# Binder substitutions against a Bertelyvirus peptidase C39-like domain-containing protein

Target, the peptidase C39-like domain-containing protein: MPSERKYVILRTVETPVEEEKERIARKMGKAWRWQTQRLHDKDAGVEGNCTTVALASLLAMPVSHVPDFITLYPDAGEFWFAIERWVAEQGYHLQLMRKEFAPRTLYLASGPSPRDAELSHMVIMQDGKLYHDPHPSGAGITEVRHVWILLPTDPGKLRIF

Starting minibinder: MDLSYEEAREIIDEIFSGMPEDEELEYLKKYLAKLMLKRKLTSEQAEEYVRKIFGNAKVFNKN

In silico complex, binder last:
Amino acid sequence: MPSERKYVILRTVETPVEEEKERIARKMGKAWRWQTQRLHDKDAGVEGNCTTVALASLLAMPVSHVPDFITLYPDAGEFWFAIERWVAEQGYHLQLMRKEFAPRTLYLASGPSPRDAELSHMVIMQDGKLYHDPHPSGAGITEVRHVWILLPTDPGKLRIF
Amino acid sequence: MDLSYEEAREIIDEIFSGMPEDEELEYLKKYLAKLMLKRKLTSEQAEEYVRKIFGNAKVFNKN
Repeated sequence: MPSERKYVILRTVETPVEEEKERIARKMGKAWRWQTQRLHDKDAGVEGNCTTVALASLLAMPVSHVPDFITLYPDAGEFWFAIERWVAEQGYHLQLMRKEFAPRTLYLASGPSPRDAELSHMVIMQDGKLYHDPHPSGAGITEVRHVWILLPTDPGKLRIF
Repeated sequence: MDLSYEEAREIIDEIFSGMPEDEELEYLKKYLAKLMLKRKLTSEQAEEYVRKIFGNAKVFNKN
């Protein structure tokens, strides 16, 4: 159940990012794990869903099983509250970390989009390096402003090795 | 081992003592103290968990 697929995974930085993604996918049995977001389209009124896709990828779930937070909760306070509540329902605490740390676990990071500096973008990182960008450009973020890890709410389920 | 939560928390606080106070890490510190109790970790083992999560030993060097 949640314990098999929701642990935070520790990886060394010596493994090439692409090779490590493939290895994790094989071990988790999900070749589709590192998913691509819906693109932001201002003219069509379509919001990009990088946060939903980053969470789905990190938790190894189809994007369709994760709420479309940006569409459902346009207010920023409600947006983050809903995310925190939803990951808690999945058995995790969304722990904010100091941005100066580069956890060796896979972690969430947000910062300015390289496509539009006024938009915030979310990616998955490891040890200060881009691991997966939900955006197909693979361009990441221009600066790390916020960092989070997912902690199993039951400390006995924490796996780092 | 009959380590109390308060004793575990003091050990965790010592591990983090080389860092500025950060209220956003309070949940993590409580979490690690509970982990110490549940798994009967020594101070050294708890420090290893912290280092693996953060990945940067210089952050936790004591001056």

All structures and outcomes below are model predictions, and none has been checked by experiment.

## Helix 2 and the target's C-terminal segment

The first mutant combines Y31R and Y49H, and it scores far below the starting design. The binder's Tyr31, in helix 2, lies against the target's Leu151, Pro152 and Pro155 and hydrogen-bonds to the Pro152 backbone. Tyr49, in helix 3, touches the target's Leu158 and Ile160. The mutant cannot be placed reliably on the target. Both new side chains are more polar, which may suit this nonpolar surface poorly, but their effects cannot be separated.

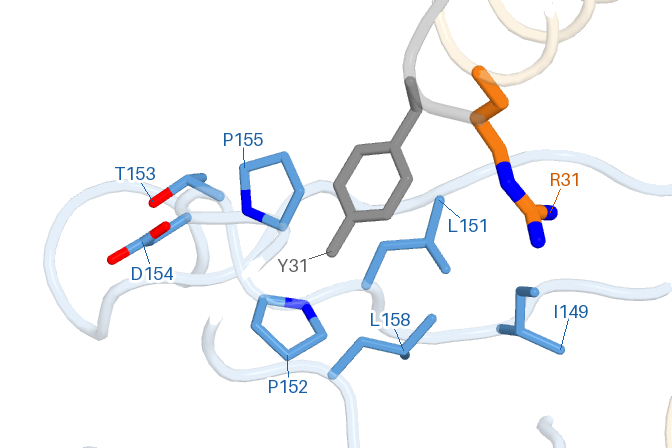
Y31R overlaid on the earlier pose near target Leu151, Pro152 and Pro155, with the old side chain gray, the new one orange and target residues blue. Only one of the repeated predictions is pictured each time, with dashes for its possible hydrogen bonds; some don't hold up in repeat predictions, and the text doesn't count them.

With Y31K alone, computed binding goes down. No dependable binding mode emerges, perhaps because a flexible, charged lysine cannot cover the target's leucine and prolines as the tyrosine ring does.

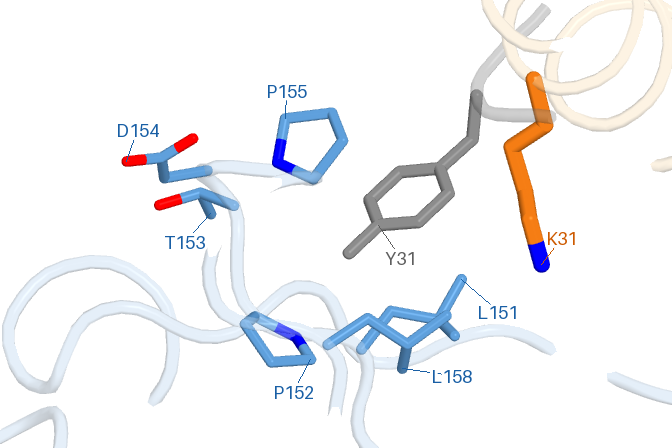
Y31K superimposed on the earlier pose, beside target Leu151, Pro152 and Pro155.

Pairing M19V with Y31E is predicted to be very harmful. The binder's Met19, in the loop before helix 2, normally touches the target's Phe101, and valine has less reach. The mutant's placement is uncertain. Since neither charge has succeeded at position 31, loss of the ring is a plausible cause, though M19V may contribute.

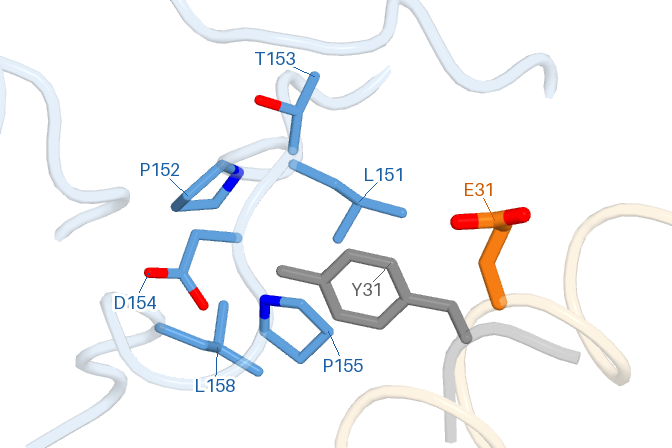
Y31E overlaid on the earlier pose, with target residues Leu151 through Pro155.

The combination of L28F and R39N, both in helix 2, greatly outperforms the starting design in silico. Leu28 sits against the target's Gln95, Met97 and Leu151, with a backbone hydrogen bond to Gln95. Phe28 loses that bond but keeps the packing and also reaches Ile149, suggesting room for a larger hydrophobic group. Asn39 gives up the arginine's hydrogen bonds to the backbone of target Gly156 and Leu158 and rests on Pro155.

The binder also shifts, bringing its Tyr31 onto the target's His93, Tyr49 onto Pro155 and Lys52 onto Leu158, while its Pro20 and Tyr27 lose packing contacts. Neither substitution can be credited alone, and both carry forward in the new running best.

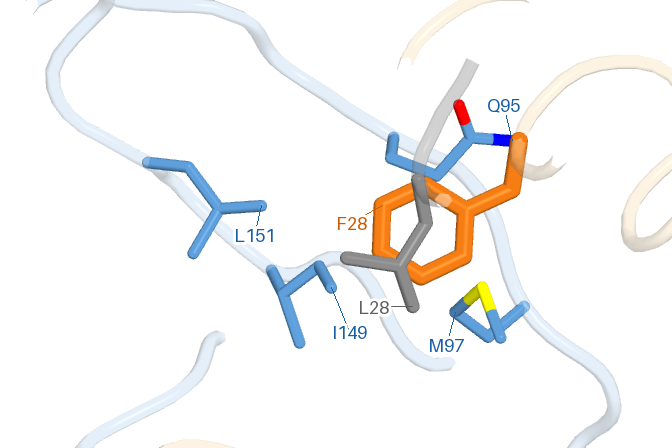
L28F among target Gln95, Met97, Ile149 and Leu151.

## The Phe101 patch and the length of helix 2

A mutant carrying Y31K and F54M scores far below the running best. It replaces the binder's ring against target His93 together with Phe54, which projects from helix 3 onto the target's Phe101 and Pro103. No reliable complex is predicted. Y31K was already unfavorable on the starting design, so this says little about methionine at position 54.

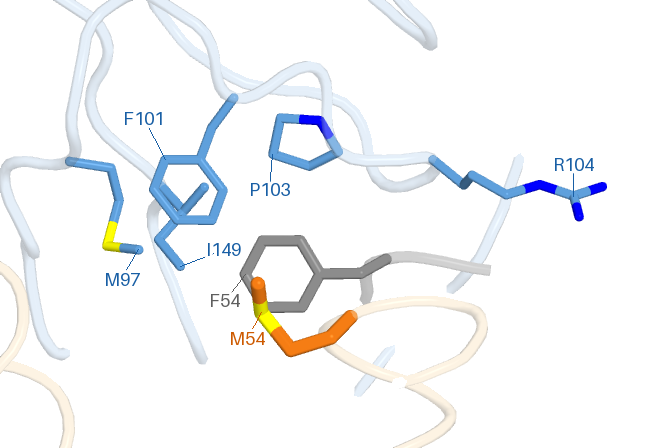
F54M laid onto the earlier pose, near target Met97, Phe101 and Pro103.

Computed binding drops sharply with L25A. The binder's Leu25, in helix 2, only grazes the target's Met97, yet the alanine mutant has no well-defined placement. So light a contact hardly explains the loss; the leucine may help hold the binder's own helices in position.

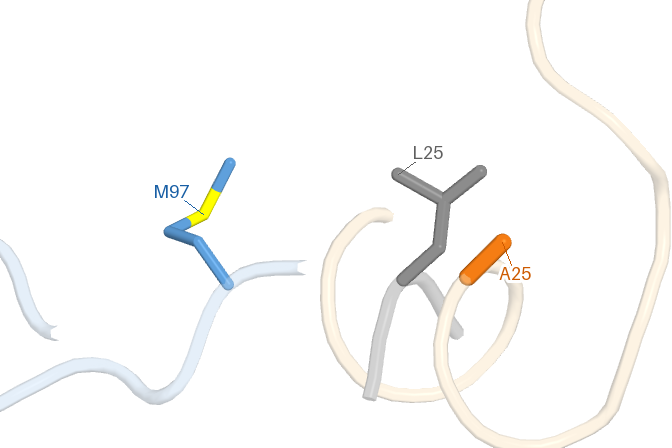
L25A next to target Met97.

K34E, also in helix 2, underperforms by a wide margin in silico. Neither the lysine nor the glutamate keeps a steady hold on the target. Elsewhere, the binder's Glu24 loses its backbone hydrogen bond to target Gln95 and Phe54 leaves Pro103, while Leu35 gains contact with Thr153. The charge reversal may act indirectly, through the helix or longer-range electrostatics.

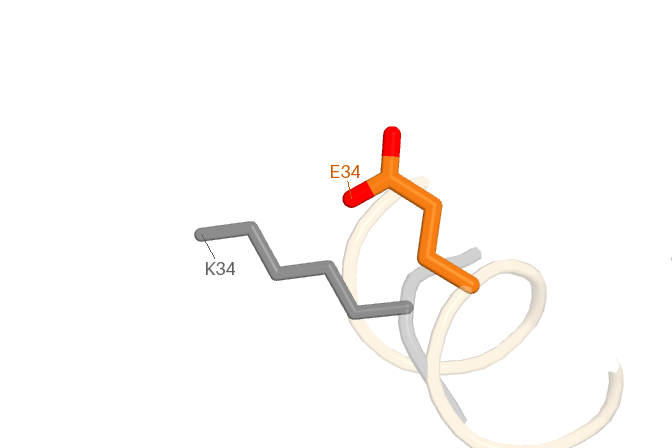
K34E, with no target residue close enough to be drawn.

Y27E is predicted to be strongly harmful. The binder's Tyr27, in helix 2, brushes the target's His93 and Gln95, whereas glutamate makes no lasting contact. Binder Glu24 loses its hold on target Gln95 and Leu96, and Asp22 leaves Arg98. New contacts form, including a backbone hydrogen bond from binder Ile53 to target Thr105, but they apparently do not compensate.

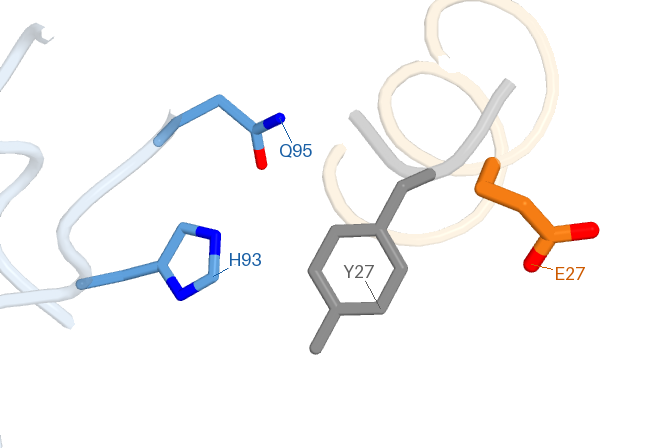
Y27E beside target His93 and Gln95.

Together, Y27Q and F54E send computed binding far down. The model cannot settle on an arrangement for the complex. A carboxylate is probably a poor partner for the target's Phe101 and Pro103, but the mutant also lacks Tyr27, so either substitution could be responsible.

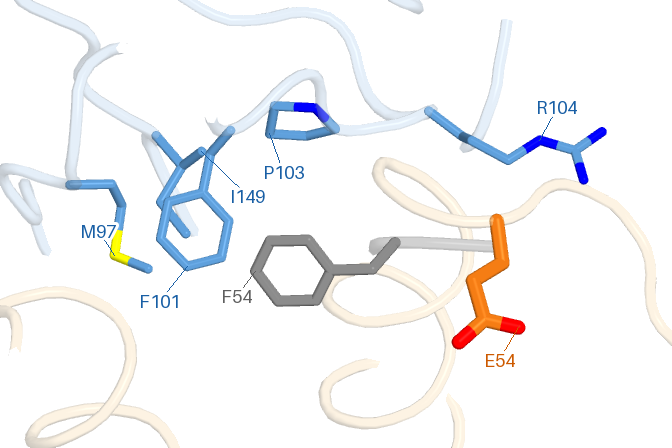
F54E superimposed on the earlier pose, facing target Phe101 and Pro103.

N39M scores below the running best. Where the binder's asparagine touches the target's Pro155, methionine spreads over Thr153 and Asp154 as well. The binder shifts, gaining a hydrogen bond from its Tyr31 to target His93 but losing the contacts of Glu24 with Gln95 and Leu96 and of Asp22 with Arg98. Extra packing at one end of helix 2 seems to come at the expense of the other.

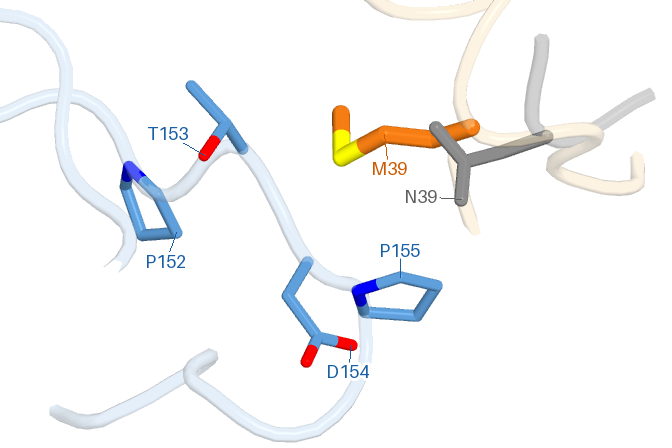
N39M alongside target Thr153, Asp154 and Pro155.

With F54L, computed binding goes up. Leucine stays on the target's Phe101, gives up Pro103 and forms a backbone-to-backbone hydrogen bond with Arg104. The binder's Phe16 and Pro20 gain packing against target Phe101 and Arg98, respectively, while Asp22 loses packing against Arg98 and Ile53 against Leu158. A smaller side chain that remains hydrophobic may let the helix 3 backbone approach more closely. This mutant becomes the running best, with L28F, R39N and F54L.

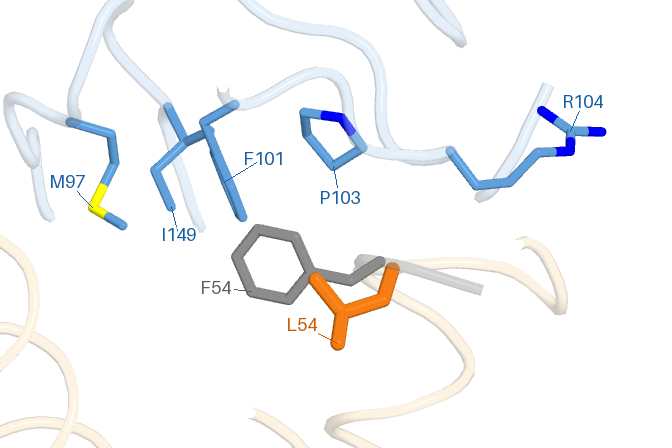
F54L near target Phe101, Pro103 and Arg104.

## The Gln95 strand and the binder's periphery

The double mutant with E24Y and K34E scores far below the running best. The binder's Glu24, early in helix 2, makes a backbone hydrogen bond with the target's Gln95 and lies against Leu96. The mutant yields no trustworthy placement. K34E was harmful by itself earlier, so the pair does not reveal what the tyrosine does.

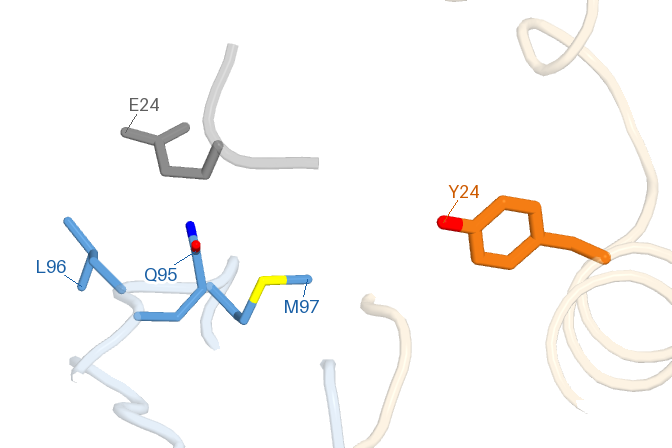
E24Y from the double mutant, overlaid on the earlier pose by target Gln95, Leu96 and Met97.

Taken alone, E24Y also lowers computed binding steeply. The complex is again poorly defined, so K34E is not needed for the loss. A bulky ring may not fit where glutamate meets the target's strand, or the negative charge may matter near the target's Arg98.

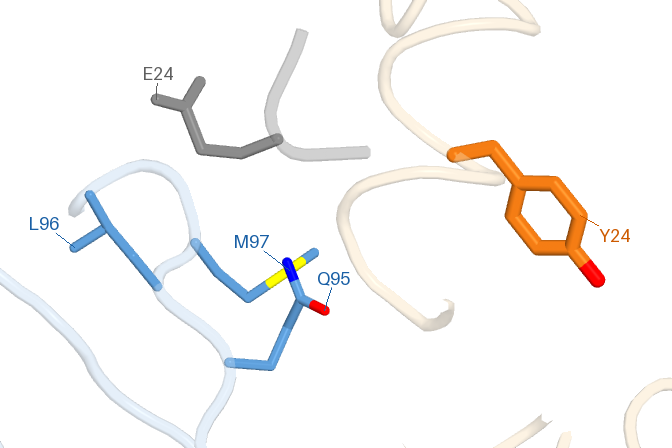
E24Y alone, laid onto the earlier pose beside target Gln95, Leu96 and Met97.

On the current background, Y31K greatly underperforms in silico. The binder's Tyr31 now rests on the target's His93, and lysine leaves the binding mode unresolved. The ring therefore appears useful both here and in its original position against the prolines.

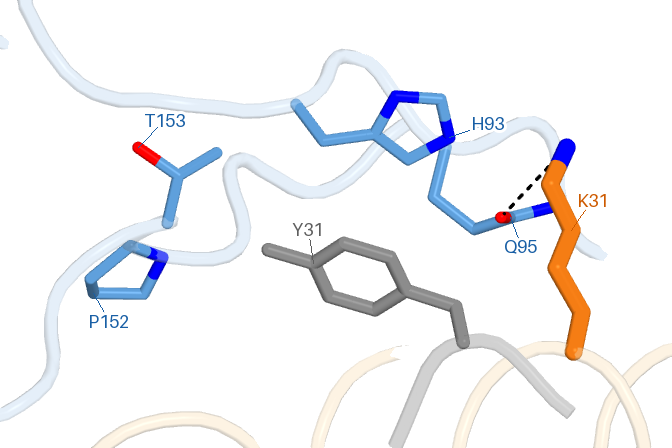
Y31K with target His93, Gln95, Pro152 and Thr153.

Combining E24Y with F60Y is predicted to be highly harmful. The binder's Phe60, in the C-terminal loop, makes only glancing contact with the target's Glu100. Adding a hydroxyl there does not restore a reliable complex. E24Y is enough to account for the result, leaving the effect of F60Y unknown.

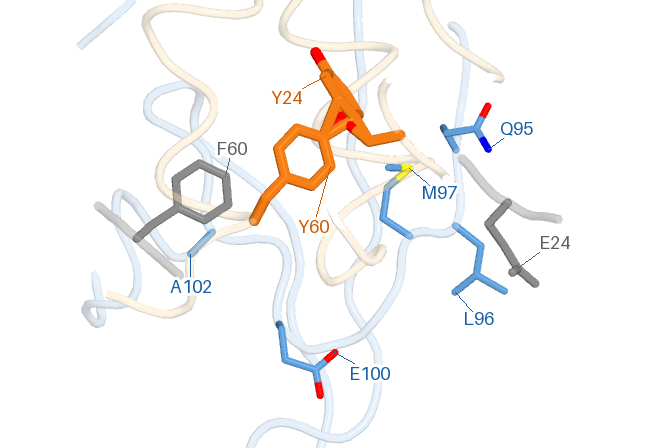
E24Y and F60Y superimposed on the earlier pose, with target Gln95, Leu96, Met97 and Glu100.

Y5K scores below the running best. Position 5, in the binder's helix 1, has no persistent target contact with either side chain. Even so, binder Phe16 leaves target Phe101 and Pro20 leaves Arg98. The tyrosine may help position helix 1 and the following loop, though the contacts do not establish this.

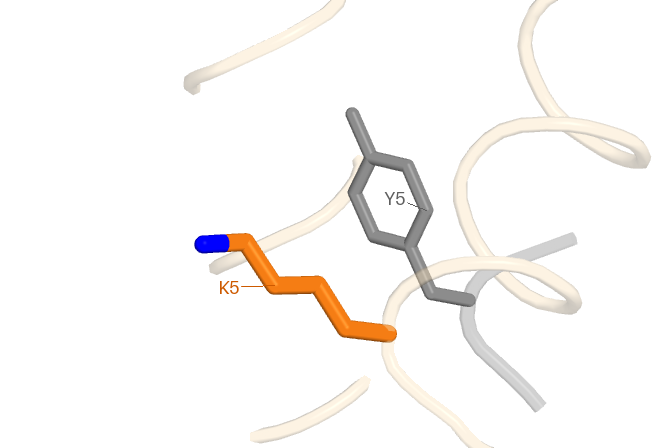
Y5K, which has no target residue near enough to be shown.

## The final complex

The best design overall carries L28F, R39N and F54L. It scores far above the starting design, and its interface is predicted with confidence.

Final minibinder: MDLSYEEAREIIDEIFSGMPEDEELEYFKKYLAKLMLKNKLTSEQAEEYVRKILGNAKVFNKN

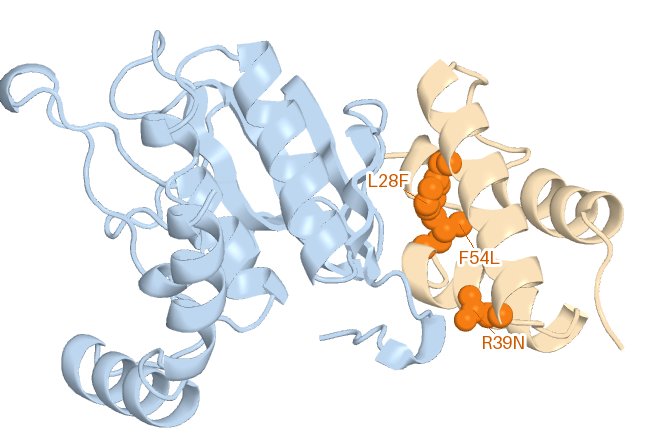
The whole final complex, with the target pale blue, the binder pale orange and the side chains that differ from the start as orange spheres.

## What this target wants from a binder

The predictions favor hydrophobic coverage of the target's strands and neighboring loops. On helix 2, this means phenylalanine at binder position 28 against target Gln95, Met97, Ile149 and Leu151, and tyrosine at 31 against His93. Binder Leu35, Asn39 and Tyr49 cover target Pro155, and Lys52 lies along Leu158 and Ile160. At position 39, the compact asparagine is preferred to methionine, although its advantage over arginine is seen only together with L28F.

At the target's Phe101, the model prefers leucine to phenylalanine at binder position 54, accompanied by Phe16 and Met19. Polar contacts complete the modelled interface: the backbones of binder Ile53 and Leu54 bond to target Arg104, Ile53 also bonds to Thr105, Glu24 bonds to Gln95, and Asp22 forms a salt bridge with Arg98.

The predictions argue against charged replacements for the binder's Tyr31, tyrosine at 24, and changes that pull Glu24 away from the target's strand. They also favor keeping binder Tyr5, Leu25, Tyr27 and Lys34, where the single substitutions tried all lower computed binding even though these residues touch the target little or not at all.